The target is a WD40 domain-containing protein from rosid plants, annotated as anaphase-promoting complex subunit 4. The sequence used here may cover only one domain.

Target sequence: MIVPKMSPPKAGHGWDVESVDWHPTKALLVSGGKDSLIKLWDAKSGRELCSIHGHKNVVLCVKWNQNGNWVLTASKDQIIKLYDIRAMKELQSFRGHQKDVTC

Starting binder, a nanobody (VHH): QVKLQESGGGLVQPGGSLRLSCASSVPITRFLRMGWYRQAPGKQRELVAGILISGLTDYADSVKGRFTISRDDAKNTVFLQMNSLTTEDTAVYYCNARTGFYSSDPSYWGQGTQVTVSS

The site combines target strand residues, including L28, R47, L49 to I52, Y83 and M88, with loop residues such as H53, I85 and R86. The nanobody meets it with its three binding loops, CDR1, CDR2 and CDR3. Numbering is sequential along each chain and follows no antibody scheme.

The structures and binding effects described here, however plausible, are computed rather than measured. Each step alters the running best, which at first is the starting nanobody.

## Step 1: R98I

Can the R98I variant out-bind the running best?

Prediction: No, it falls far short. Binder R98, in CDR3, rests against target M88. Isoleucine might seem a natural partner for methionine, but the variant has no reliable modelled pose. Arginine's reach or charge may matter more than added hydrophobicity.

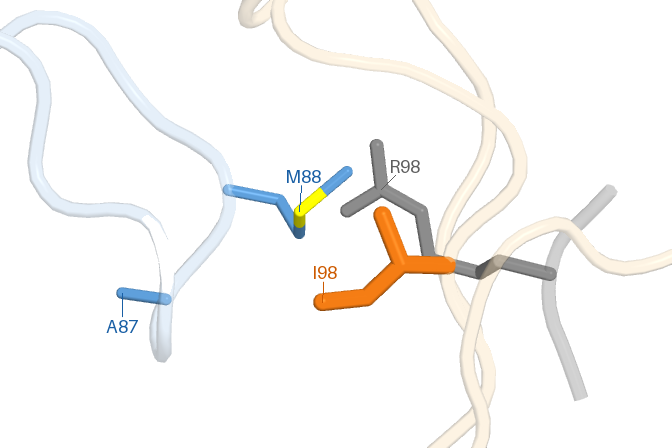
R98I near target A87 and M88, with the old side chain gray, the new one orange and target residues blue. Throughout, dashed lines are the polar contacts of just the one model drawn; a bond that most other predictions lack is treated as absent in the text.

## Step 2: I53Y/D58S

How does I53Y/D58S affect this binder compared with the running best?

Prediction: It probably underperforms by a wide margin. In CDR2, binder I53 touches target L49, and binder D58 lies against target R86. With a bulky ring at one position and a negative charge gone from the other, the binder cannot be placed with confidence. Either substitution, or both, could be responsible.

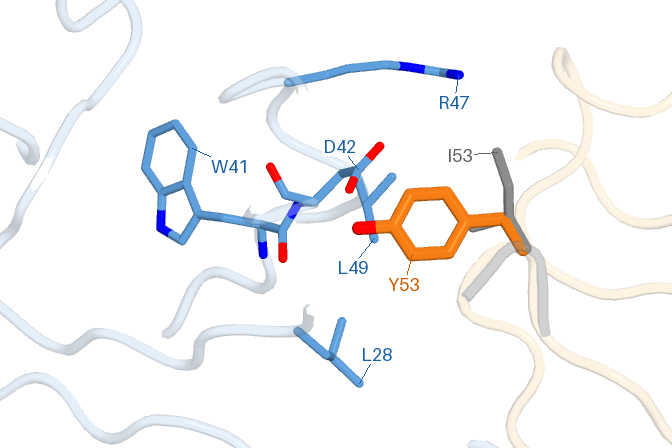
I53Y overlaid on the earlier design's pose, near target L28, W41, R47 and L49.

## Step 3: L56D

Suppose L56D were present. Would the nanobody become a poorer binder?

Prediction: Yes, a poorer one. Binder L56, in CDR2, leans on target R86. Aspartate could in principle pair with that arginine, yet no dependable pose emerges. Leucine's nonpolar surface may be more useful here than an opposite charge.

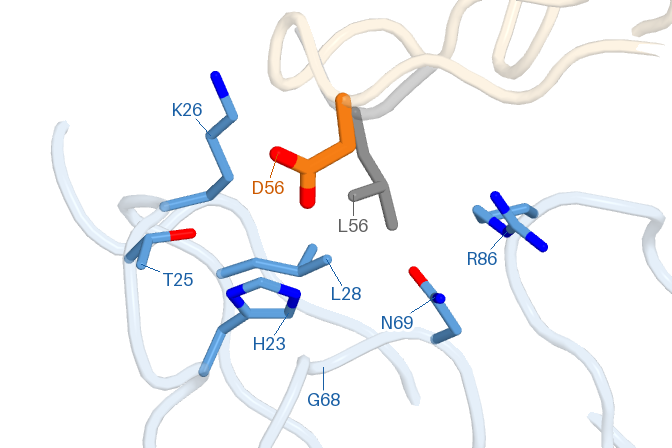
L56D overlaid on the earlier pose, near target H23, K26, L28 and R86.

## Step 4: R98Y

Good or bad for binding: R98Y?

Prediction: Very bad. Tyrosine offers a large ring in place of the binder arginine beside target M88, but the modelled complex becomes uncertain. Bulk alone does not appear to replace a flexible, positively charged side chain.

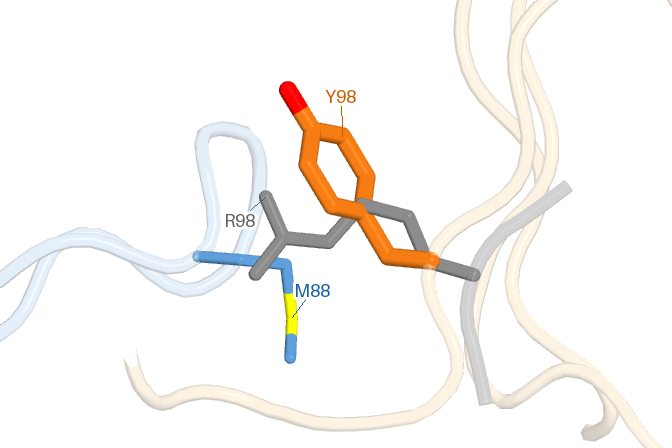
R98Y beside target M88.

## Step 5: Y102K

What does Y102K do to target engagement?

Prediction: Probably much weaker engagement. Binder Y102, in CDR3, lies against target I52 and hydrogen bonds to the backbone of target H53. Lysine has neither the ring nor the hydroxyl and may be unable to keep those contacts, although the variant gives no trustworthy pose to inspect.

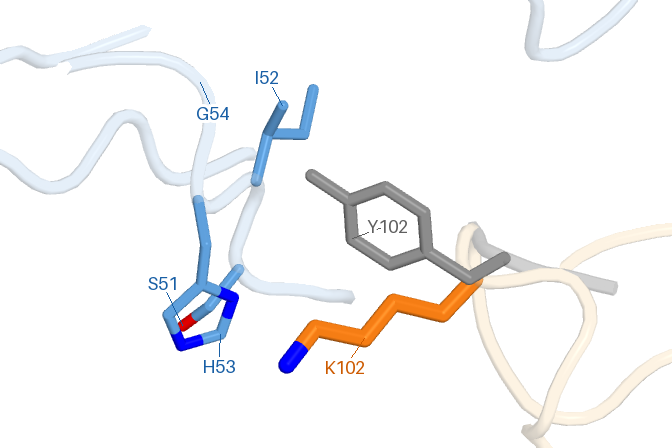
Y102K overlaid on the earlier pose, near target S51, I52, H53 and G54.

## Step 6: T29S/Y102S

Can the T29S/Y102S variant out-bind the running best?

Prediction: No, it falls short. Binder T29, in CDR1, makes a backbone hydrogen bond to target R47, which serine could in principle retain. At binder position 102, serine may be too short to reach target I52 and H53. The new pose is uncertain, however, and the two effects cannot be separated.

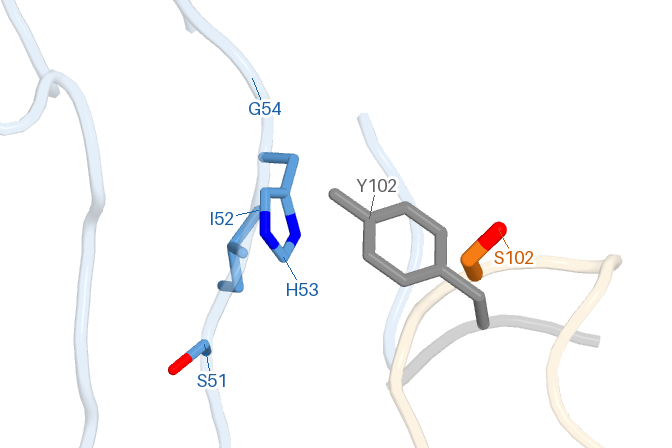
Y102S near target S51, I52, H53 and G54.

## Step 7: R98A

How does R98A compare with the running best?

Prediction: It probably performs far worse. Alanine removes most of the binder side chain that meets target M88, and no convincing complex results. Making room here helps no more than adding a ring does.

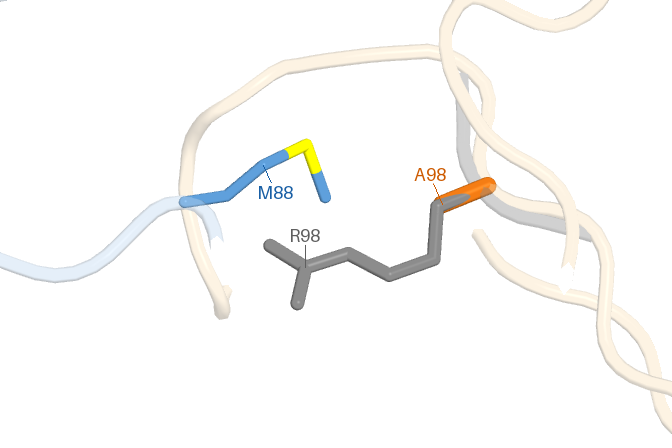
R98A overlaid on the earlier pose, beside target M88.

## Step 8: I53L

Suppose I53L were present. Would the nanobody bind more poorly?

Prediction: Yes, much more poorly. Leucine keeps the size and hydrophobicity of binder I53, which contacts target L49, yet the binder's placement becomes unreliable. The position of the side chain's branch may matter, but the contacts do not explain so large a loss.

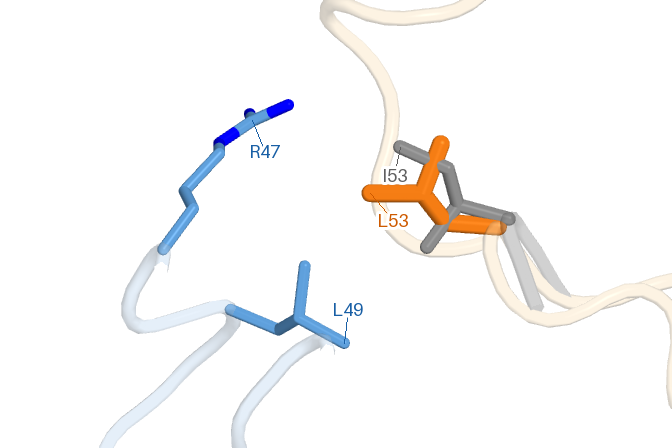
I53L overlaid on the earlier pose, near target R47 and L49.

## Step 9: Y102W

Good or bad for binding: Y102W?

Prediction: Very bad. Tryptophan keeps binder position 102 aromatic but yields no settled pose. Its larger ring and differently placed hydrogen bond donor may fit poorly where tyrosine meets target I52 and the H53 backbone.

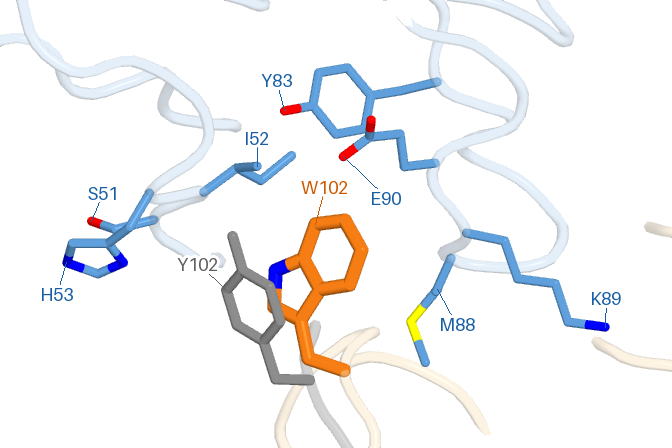
Y102W overlaid on the earlier pose, near target I52, H53, Y83 and K89.

## Step 10: R98V

What is the consequence of R98V for target engagement?

Prediction: Probably far weaker engagement. Short, branched valine replaces the binder arginine against target M88, and again the pose is doubtful. Isoleucine, tyrosine, alanine and valine all fare badly, suggesting a need for arginine's shape, charge or hydrogen bonding that the M88 contact alone does not reveal.

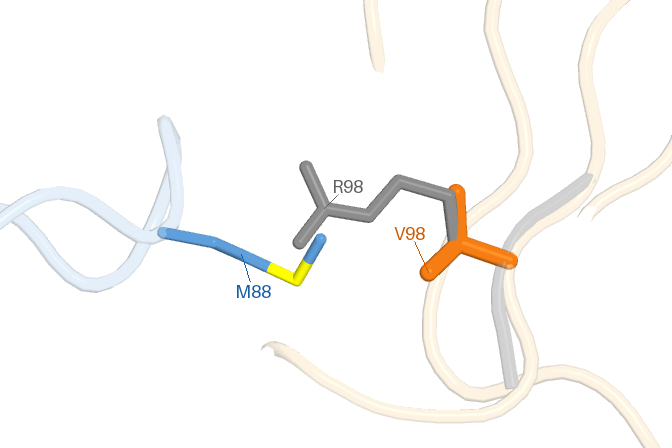
R98V overlaid on the earlier pose, beside target M88.

## Step 11: S54I

Can the S54I variant out-bind the running best?

Prediction: Yes, it can, by a wide margin. Binder S54, in CDR2, touches target L28. Isoleucine keeps that partner and offers it a larger, nonpolar surface, which plausibly suits leucine better than a hydroxyl does. Elsewhere, binder F101 gains a contact with target C50. S54I is carried forward, and this variant replaces the starting nanobody as the running best.

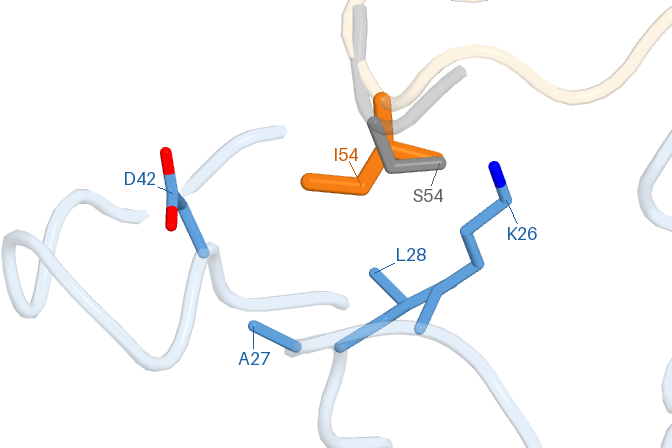
S54I near target K26, A27, L28 and D42.

## Step 12: L56T

How does L56T affect this binder compared with the running best?

Prediction: It probably underperforms severely. In the running best, binder L56 touches target H23, K26 and R86. Threonine retains only R86, and the binder shifts on the target. Together with L56D, this suggests that a shorter, more polar side chain cannot cover the patch as leucine does.

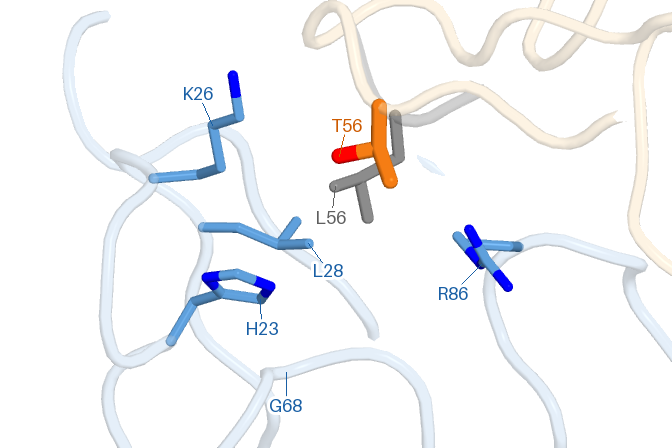
L56T near target H23, K26, L28 and R86.

## Step 13: R33K

Suppose R33K were present. Would the nanobody become a poorer binder?

Prediction: No, a better one. Binder R33, in CDR1, hydrogen bonds to the backbone of target R86 and rests against target M88. Lysine keeps both interactions and the positive charge, while binder L52 loses its contact with target I85. The smaller charged tip may fit more easily, but the contacts do not explain the gain. R33K joins S54I in the running best.

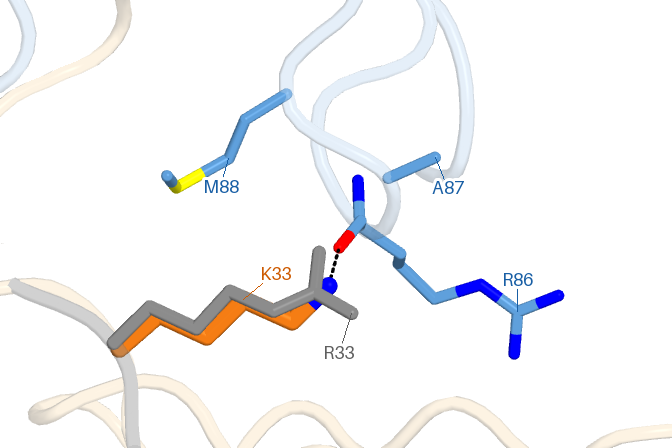
R33K near target R86, A87 and M88.

## Step 14: F101W/Y102N

Good or bad for binding: F101W/Y102N?

Prediction: Good. Binder F101, in CDR3, sits among target C50, I52, Y83, M88 and K89. The larger tryptophan keeps all these partners and also reaches target I85.

Next door, binder N102 gives up tyrosine's contact with target I52. It hydrogen bonds to the backbone of target S51 as well as H53, and lies against H53. Fuller coverage of a largely nonpolar patch and an amide suited to exposed backbone could both help, but neither substitution is tested alone. Both are carried forward.

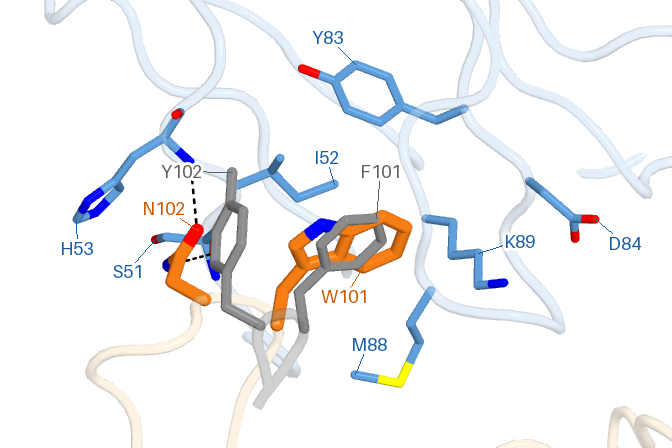
F101W/Y102N near target S51, I52, H53, Y83, M88 and K89.

## Step 15: I53D

What does I53D do to target engagement?

Prediction: Probably weaker engagement. Binder position 53 trades its contact with target L49 for a salt bridge to target R47. Binder I54 now touches L49, but binder T29 loses its backbone hydrogen bond to R47. The new charge pair apparently does not repay what is lost, so I53 stays.

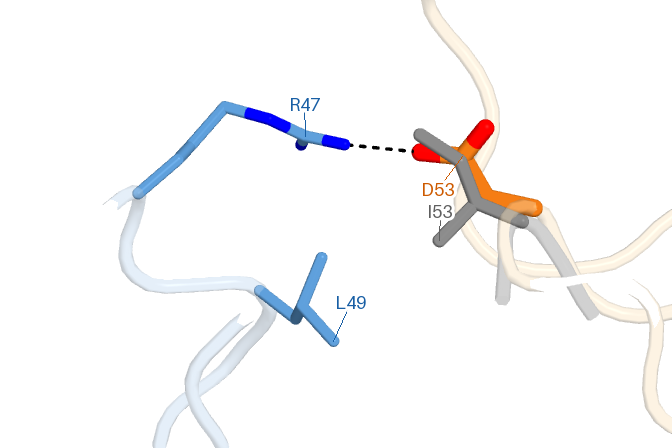
I53D near target R47 and L49.

## Step 16: N102L

Can the N102L variant out-bind the running best?

Prediction: No, it falls short. Leucine is close to asparagine in size, but its side chain cannot hydrogen bond to the backbone of target S51 and H53, and it finds no lasting target contact. Binder W101 also loses touch with target C50. This supports a role for the amide, and N102 stays.

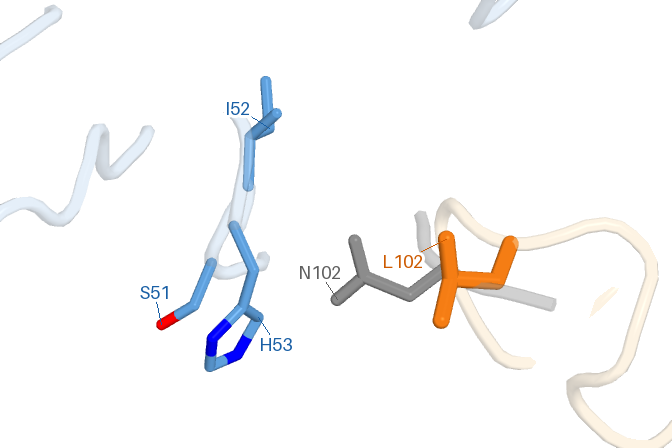
N102L near target S51, I52 and H53.

## The resulting design

The overall best design carries R33K/S54I/F101W/Y102N. It is predicted to bind far better than the starting nanobody, and its interface is modelled with confidence.

Final sequence: QVKLQESGGGLVQPGGSLRLSCASSVPITRFLKMGWYRQAPGKQRELVAGILIIGLTDYADSVKGRFTISRDDAKNTVFLQMNSLTTEDTAVYYCNARTGWNSSDPSYWGQGTQVTVSS

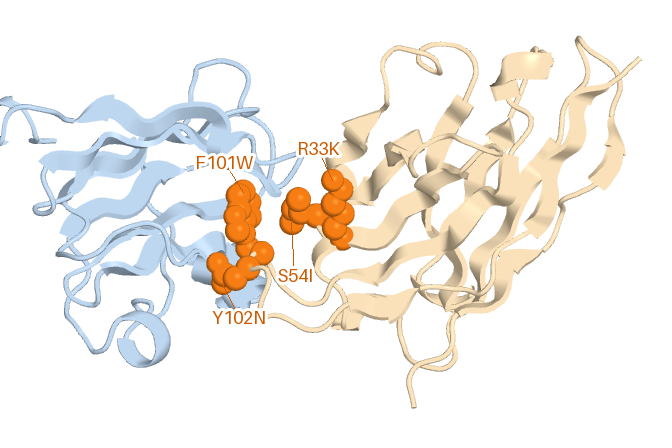
The whole final complex, with the target pale blue, the binder pale orange and the side chains that differ from the start as orange spheres.

## What this target wants

In binder CDR2, the predictions favor nonpolar side chains of particular shapes: I53 against target L49, I54 against target L28, and L56 against target K26 and R86. Isoleucine in place of serine at position 54 gives the largest predicted gain of any step.

Around target M88, they favor binder K33, which also bonds to the target R86 backbone, and binder R98. Binder L32 contributes contacts here too, but is never varied. In CDR3 they also favor W101 and N102 as a pair, with a large aromatic ring on the patch around target I52, Y83 and I85, and a small amide beside the target S51 and H53 backbone.

The predictions argue against uncharged replacements for binder R98, short polar residues at 56, leucine or aspartate at 53, and lysine, tryptophan or leucine at 102. They also disfavor the pairs I53Y/D58S and T29S/Y102S. At binder position 53 in particular, they favor keeping isoleucine's fit over either a near-identical side chain or a new salt bridge.